Student: The target is thiazole synthase from Cyanobacteriota: MTSSASTVQIQVNGEPHTCSAPITLPQLLEQLGFNPRLVAVEYNGEILHRQFWPQTHIQGGDRLEVVTIVGGG

The starting antibody Fv, numbered sequentially along its heavy (HC) and light (LC) chains, is: VH: QVQLVQSGAEVKKPGSSVKVSCKASGGNFRYYAIHWVRQAPGQGLEWIGRILPYLDKTNYNQKFKGRATITADKSTSTAYMELSSLRSEDTAVYYCARINSRKRGTLDYWGQGTLVTVSS VL: QIQLTQSPSSLSASVGDRVTITCSASSSVSNIYWYQQKPGKAPKAWIYYTSNLASGVPSRFSGSGSGTDYTLTISSLQPEDFATYYCQQYDYSPYTFGGGTKVEIK

Co-folded model of the target and the binder:
């Protein structure tokens, strides 16, 4: 199967970020230093519920807003 | 089938305010960003701002910051855009649009537009 | 903010012609989105993420480009393609649109 190590450019909280695809949303969150249990994610303008994160593969042009949601902020 | 229905046309005096409504149906309103875009007569499209109702999170074009207020009422599935201190150059058709997350946040569902005329 | 300059601002072409519209960004963007608007109507999403056709868009349309230079191409112009086409960048707020390209059929 084609396994291409490719570089994709995305936005996280309004900032450009480059990552190596393939990468899932939980993997990206950990690379960026977020604790996945403590955040909510707006994925391309939609709230993406946590149960769908493992199946969500980050693609070039994706836009993420990551918001801390647990106690105190 | 997502539908966005906007409030009717308005005629306003300079210095006043207008509040345009955008009622959504056929989808889960609170989970999707709603954008506001305007188009002056014979001109192109200009982005005003957006809201994500679930988080009550807004972003504005700096050009309109201080004059534009975007809100959402989750109980009625209605977004609002209020523009204050109106000038003649604010005469435009104002559109609301909902993103389609499967198309990278493309503005895929549009309201019919609301003409706001500011006469001096 | 990023300015998008579309060329030409208007054009007139015959049915069957190949039409190319350009969108140039003042600084690099990752992708361009295209909208079609007919007179008196709201815009419609047409091409997203540079090259993907929105639902119902005929295969005669295509998009390409990278960096600062992007194009929308109609391989064989049809009468129903009379419209104004706008590009949009969605990388940096404010999410600016190009000035539009009006396509008229001769």
């Amino acid at each position: 199967m084609t396994s291409s190590a490719s570089t994709v450019q995305i936005q996280v909280n309004g900032e450009p970020h480059t990552c190596s695809a393939p990468i899932t949303l939980p993997q990206l969150l950990e690379q960026l230093g977020f604790n996945p249990r403590l955040v909510a994610v707006e994925y391309n303008g939609e709230i993406l519920h946590r149960q769908f994160w493992p199946q969500t593969h980050i693609q070039g042009g994706d836009r993420l807003e990551v918001v801390t949601i647990v106690g105190g902020g | 089938q997502v539908q966005l229905v906007q409030s009717g046309a308005e005629v306003k005096k300079p210095g006043s305010s207008v509040k345009v409504s955008c009622k959504a149906s056929g989808g889960n309103f609170r989970y999707y960003a709603i954008h506001w875009v305007r188009q002056a007569p014979g001109q192109g499209l200009e982005w005003i701002g957006r809201i994500l109702p679930y988080l009550d999170k807004t972003n504005y074009n700096q050009k309109f910051k201080g004059r534009a207020t975007i809100t959402a009422d989750k109980s009625t599935s209605t977004a609002y855009m209020e523009l204050s201190s109106l000038r003649s150059e604010d005469t435009a058709v104002y559109y609301c649009a909902r993103i389609n997350s499967r198309k990278r946040g493309t503005l895929d569902y549009w309201g019919q537009g609301t003409l706001v005329t500011v006469s001096s | 903010q990023i300015q998008l300059t579309q060329s030409p601002s208007s054009l007139s072409a015959s049915v069957g012609d190949r039409v190319t519209i350009t969108c140039s960004a003042s600084s690099s963007v990752s992708n361009i989105y295209w909208y079609q608007q007919k007179p008196g109507k709201a815009p419609k999403a047409w091409i997203y993420y540079t090259s993907n056709l929105a639902s119902g868009v005929p295969s005669r349309f295509s998009g390409s480009g990278s960096g600062t230079d992007y194009t929308l191409t109609i391989s064989s112009l049809q009468p129903e393609d009379f419209a104004t086409y706008y590009c949009q960048q969605y990388d940096y707020s404010p999410y600016t649109f190009g000035g539009g390209t009006k396509v008229e059929i001769k």

All structures and binding outcomes here are computational estimates, and none has been measured.

HC L52 rests against target E42 and I47. Would HC L52->N help or hurt the interaction?

Tutor: Help, by prediction, so this becomes the template for the next mutations. Asparagine keeps both contacts and hydrogen-bonds to target E42; an amide probably suits that carboxylate better than leucine does.

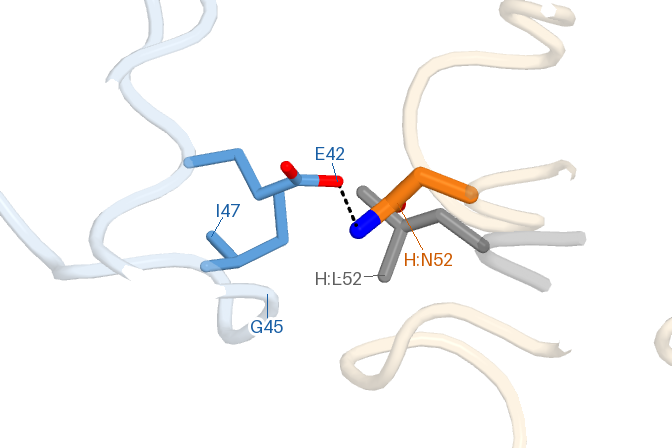
HC L52->N with target E42, G45 and I47, showing the old side chain gray, the new orange and the target blue. Dashes in these pictures mark polar contacts in a single prediction; the description keeps to bonds found in a majority of the models.

Student: HC Y32 and HC S101 hydrogen-bond to target E46, and LC Y90 touches target R63. Does HC Y32->I/HC S101->D/LC Y90->D reduce affinity?

Tutor: Yes, predicted affinity falls sharply, and no reliable pose emerges. Replacing two donors near target E46, one with an acid, may contribute.

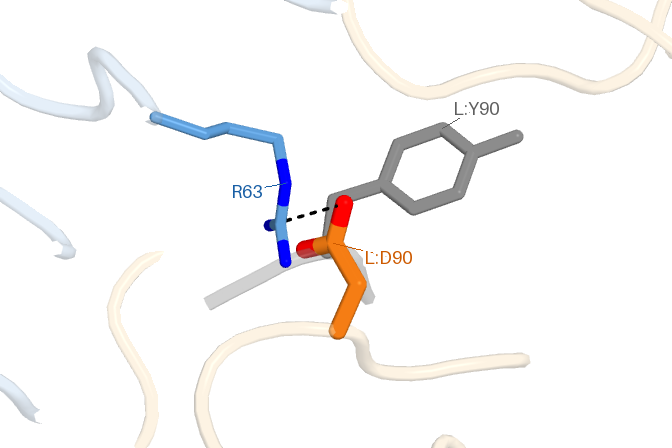
LC Y90->D with target R63.

Student: How does LC Y90->R, at that same contact with target R63, alter the interaction?

Tutor: The modelled interaction is essentially unaltered, so the template stays. Arginine still lies against target R63, perhaps offsetting the repulsion between their charges.

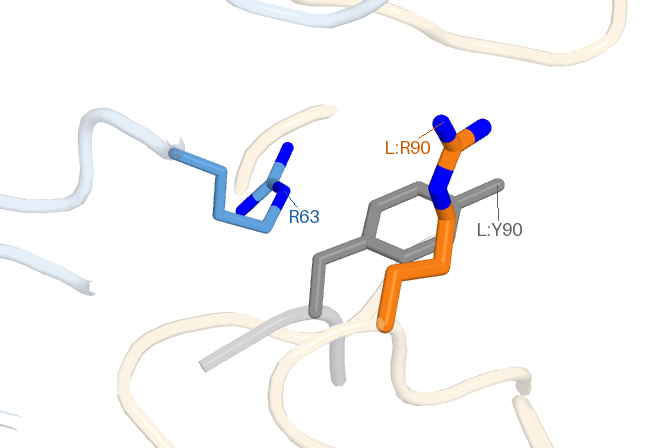
LC Y90->R with target R63.

Student: LC S30 has no consistent target contact. Does LC S30->R loosen the binder's hold?

Tutor: No, the predicted hold is about the same, and the template stays. Arginine hydrogen-bonds to target Q9, apparently with little net benefit.

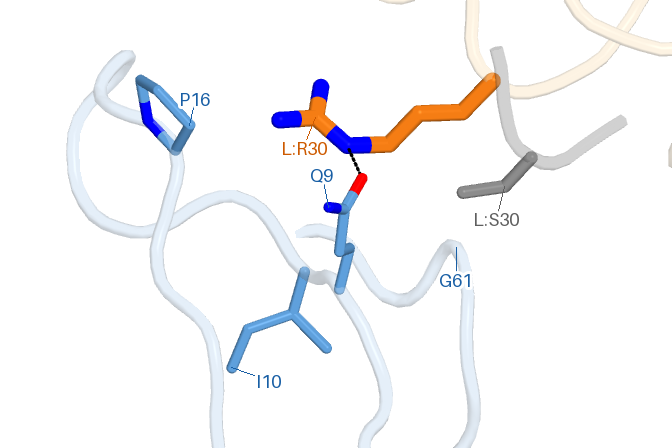
LC S30->R with target Q9, I10, P16 and G61.

Student: HC Y54 leans on target I47. Does the HC Y54->W mutant retain less affinity than the template?

Tutor: Yes, it is predicted to retain less. The larger ring may fit poorly, but there is no dependable pose to confirm that.

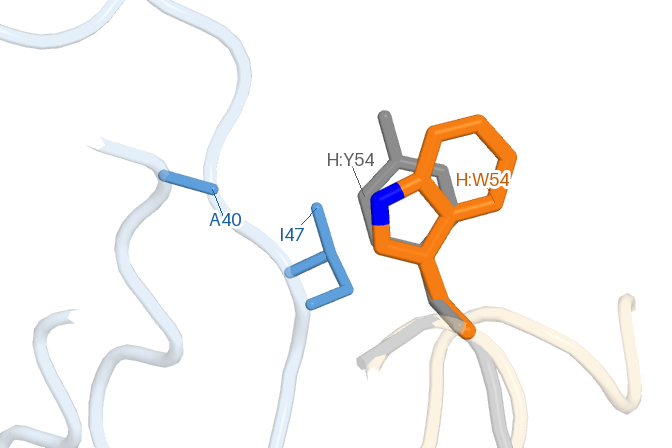
HC Y54->W with target A40 and I47.

Student: The backbones of HC Y31, HC A33 and LC D91 hydrogen-bond to target I47, G45 and Q11, respectively. Is HC Y31->F/HC A33->R/LC D91->L less sticky?

Tutor: Yes, far less in the prediction, which cannot place the binder reliably. Arginine might crowd the backbone pairing at target G45, though its effect isn't isolated.

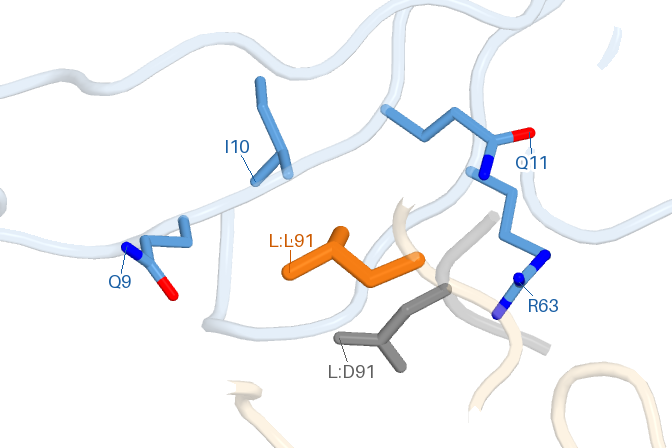
LC D91->L with target Q9, I10, Q11 and R63.

Student: HC A33 pairs with target G45, LC S30 lacks a steady partner, and LC Y90 touches target R63. Would HC A33->S/LC S30->N/LC Y90->L help or hurt?

Tutor: Help greatly, by prediction, and all three enter the template. HC S33 keeps the pairing, LC N30 bonds to target Q9's backbone and touches target G60 and G61, and LC L90's backbone bonds to target R63. The added contacts plausibly help, but no single mutation can take the credit.

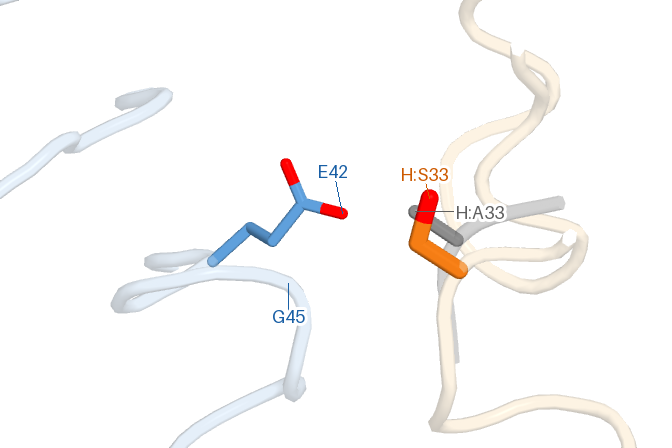
HC A33->S with target E42 and G45.

Student: HC S101 hydrogen-bonds to target E46. Does HC S101->V reduce affinity?

Tutor: Yes, computed affinity drops steeply. Valine still touches target E46 but has no hydroxyl, probably leaving that carboxylate short of a donor.

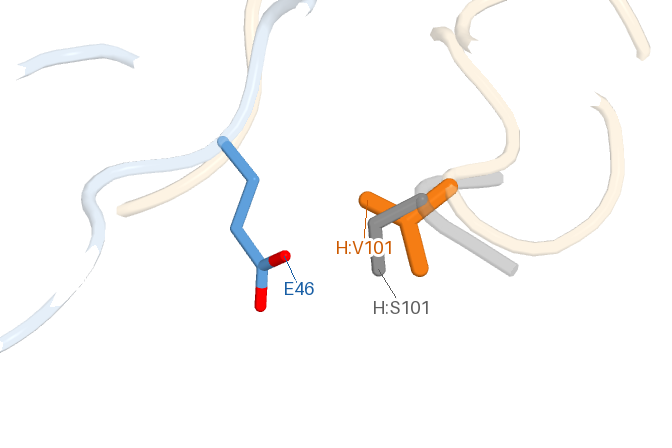
HC S101->V with target E46.

Student: HC R104 touches target Q59 and salt-bridges target D62, HC G105 grazes target N44 and R63, and LC D91's backbone bonds to target Q11. How does HC R104->T/HC G105->Y/LC D91->K alter the interaction?

Tutor: The predicted interaction is greatly diminished, with no trustworthy pose. Losing the salt bridge and crowding the loop are both possible causes.

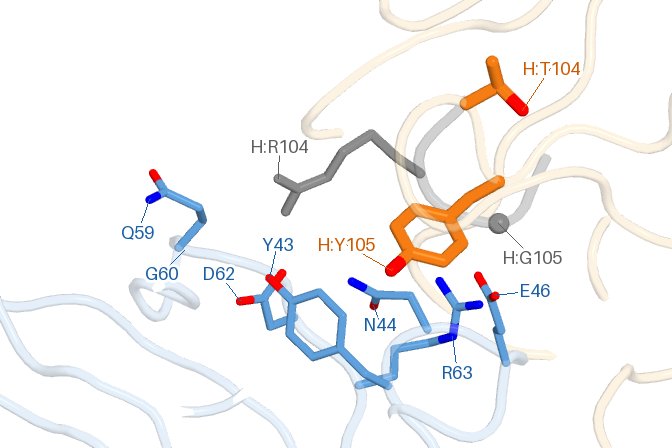
HC R104->T/HC G105->Y with target residues including N44, Q59, D62 and R63.

Student: HC R50 and HC R104 salt-bridge target E42 and D62, respectively, while LC Y92 brushes target Q9 and Q11. Does HC R50->G/HC R104->V/LC Y92->N loosen the hold?

Tutor: Yes, the expected hold is much weaker. The pose is uncertain, but removing two partners for target acids seems costly.

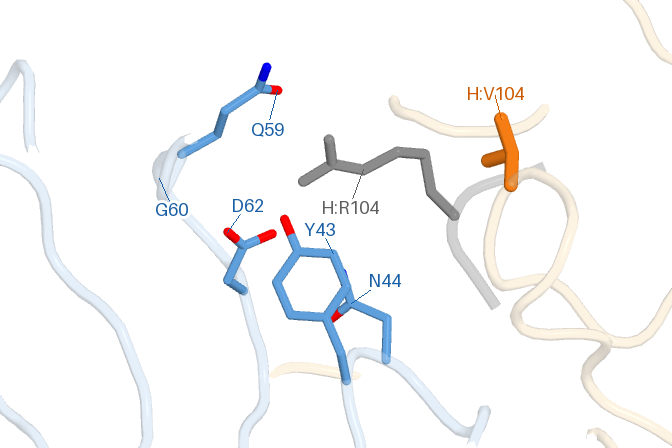
HC R104->V, laid onto the template's pose, with target Y43, N44, Q59, G60 and D62.

Student: LC Y49 hydrogen-bonds to target G60's backbone. Does LC Y49->F retain less affinity than the template?

Tutor: Yes, less by prediction. Phenylalanine only skims target G60 and G61, suggesting that the hydroxyl anchors this ring.

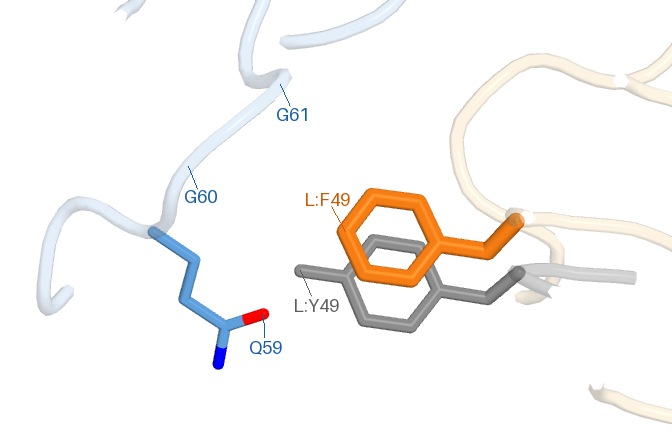
LC Y49->F with target Q59, G60 and G61.

Student: HC S33 nestles against target G45, and their backbones pair. Does HC S33->G make the binder less sticky?

Tutor: Yes, less sticky as modelled. The backbone bond survives but the packing disappears, so a small side chain seems better than none.

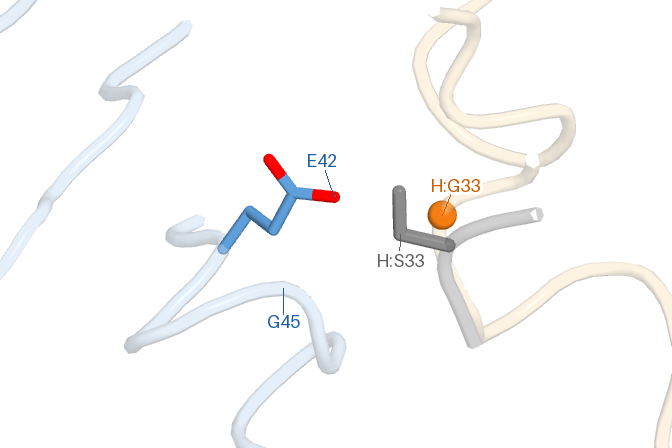
HC S33->G with target E42 and G45.

Student: HC Y31 pairs backbones with target I47 and lies against target I47 and H49. Would HC Y31->H help or hurt?

Tutor: Hurt, according to the prediction. Histidine keeps those contacts and even adds a hydrogen bond to target H49, so the contacts don't explain the loss.

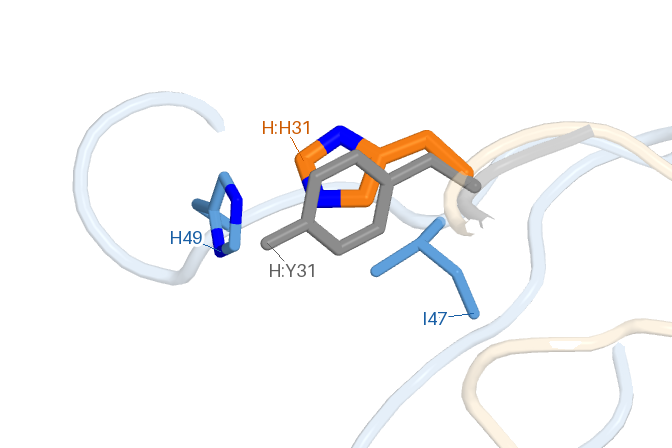
HC Y31->H with target I47 and H49.

Student: HC N52 hydrogen-bonds to target E42, while LC L90 and LC Y95 contact target R63. Does HC N52->L/LC L90->F/LC Y95->I reduce affinity?

Tutor: Yes, predicted affinity is far lower. The hydrogen bonds from HC 52 to target E42 and LC 90 to target R63 vanish, and LC I95 has no steady contact. Each loss may contribute.

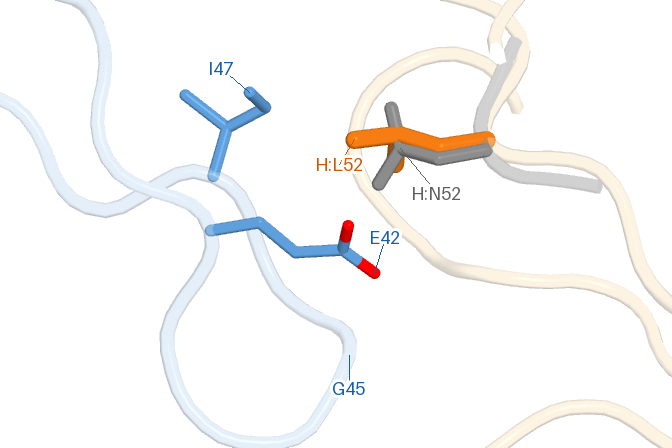
HC N52->L with target E42, G45 and I47.

Student: HC R104 touches target Q59 and salt-bridges target D62. How does HC R104->N alone alter the interaction?

Tutor: The computed interaction is diminished. Asparagine finds no stable partner, and HC S101 loses target E46. The loop appears to rearrange, with new contacts from HC R102 failing to compensate.

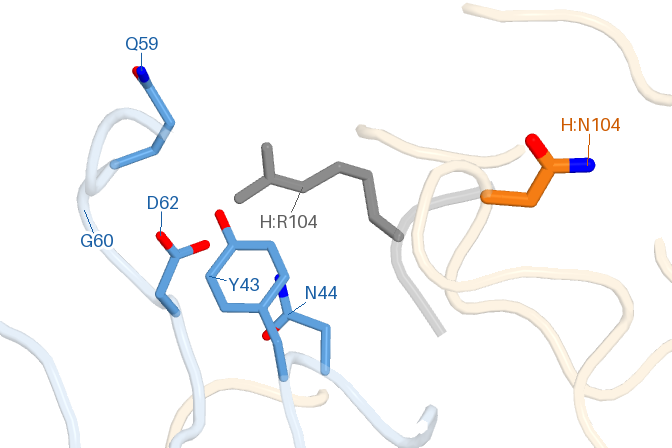
HC R104->N with target Y43, N44, Q59, G60 and D62.

Student: HC Y31 contacts target I47 and H49, LC L90 bonds to target R63, and LC Y92 brushes target Q9 and Q11. Does HC Y31->F/LC L90->Y/LC Y92->L loosen the hold?

Tutor: Yes, the predicted hold is reduced. HC F31 keeps its contacts and LC L92 grazes target Q11. LC Y90 lacks the backbone bond to target R63, one possible cause.

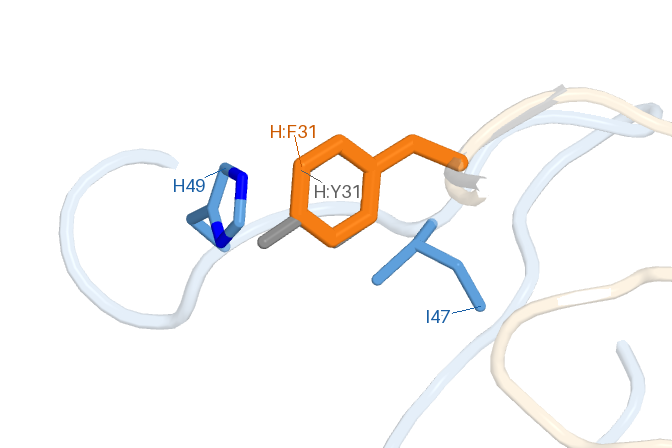
HC Y31->F with target I47 and H49.

Student: HC N52 bonds to target E42, HC G105 grazes target N44 and R63, and LC L90 bonds to target R63. Does HC N52->L/HC G105->I/LC L90->F retain less affinity than the template?

Tutor: Yes, far less by prediction. LC F90 keeps its contacts, but HC L52 cannot hydrogen-bond to target E42. HC I105 presses on target N44 while HC S101 loses target E46, suggesting a displaced loop.

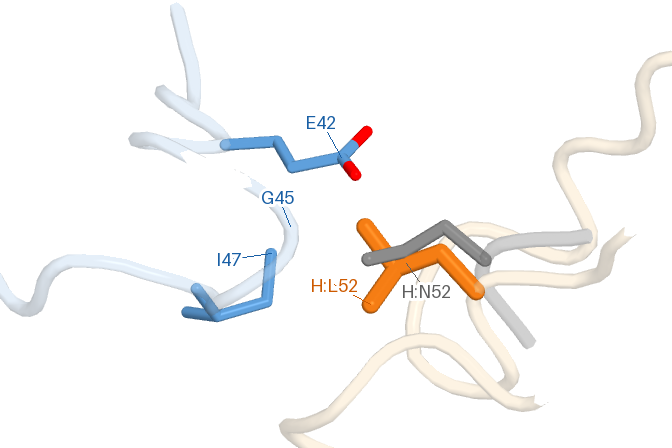
HC N52->L with target E42, G45 and I47.

Student: HC R104 contacts target Q59 and D62 in the template. With HC R104->G, does the binder become less sticky?

Tutor: No, it is predicted to be far stickier, and becomes the template. The salt bridge goes, but glycine's backbone bonds to target R63, and HC S33 gains hydrogen bonds to target E42 and G45, although LC N30 loses some contacts. Since asparagine hurts here, simply removing arginine isn't enough; glycine's flexibility or tiny size may let the interface settle differently.

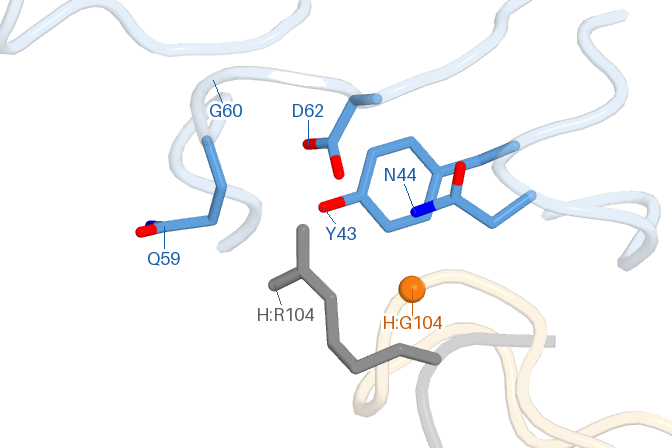
HC R104->G with target Y43, N44, Q59, G60 and D62.

Student: Which design comes out best overall?

Tutor: HC A33->S/HC L52->N/HC R104->G/LC S30->N/LC Y90->L, which has a confidently modelled interface and is predicted to bind far better than the start: VH: QVQLVQSGAEVKKPGSSVKVSCKASGGNFRYYSIHWVRQAPGQGLEWIGRINPYLDKTNYNQKFKGRATITADKSTSTAYMELSSLRSEDTAVYYCARINSRKGGTLDYWGQGTLVTVSS VL: QIQLTQSPSSLSASVGDRVTITCSASSSVNNIYWYQQKPGKAPKAWIYYTSNLASGVPSRFSGSGSGTDYTLTISSLQPEDFATYYCQQLDYSPYTFGGGTKVEIK

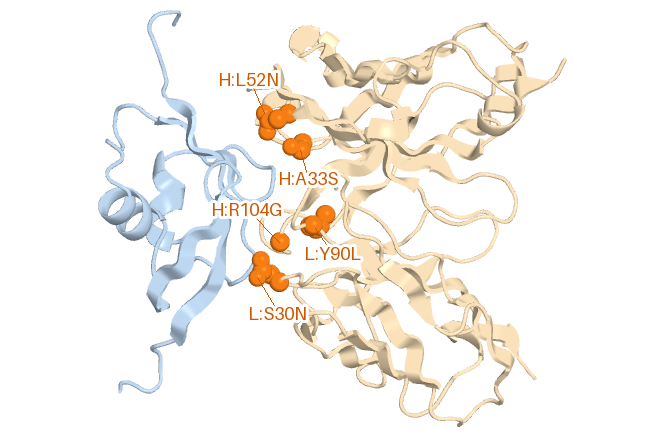
The final complex, with the target pale blue, the binder pale orange and side chains that differ from the start as orange spheres.

Student: What does this target want from a binder?

Tutor: The predictions favor polar partners for its acids: HC R50, N52 and S33 around target E42, the hydroxyls of HC Y32 and S101 at target E46, and HC K57 at target E65. Single mutations support HC N52 and S101 most directly.

They also favor backbone pairing from HC 31 and 33 to target I47 and G45, with HC Y31, Y54 and L55 covering hydrophobic target I47. Glycine at HC 104 and leucine at LC 90 offer backbone bonds to target R63. LC Y49 supplies a hydroxyl, which ends up bonding to target N44 and D62, and LC N30 touches target G61. LC N30 and L90 show their benefit only as part of a group.

They disfavor valine at HC 101, leucine at HC 52, tryptophan at HC 54, histidine at HC 31, glycine at HC 33, asparagine at HC 104 and phenylalanine at LC 49. Bulk at HC 33 or 105 also looks risky, though that evidence comes only from combined mutations.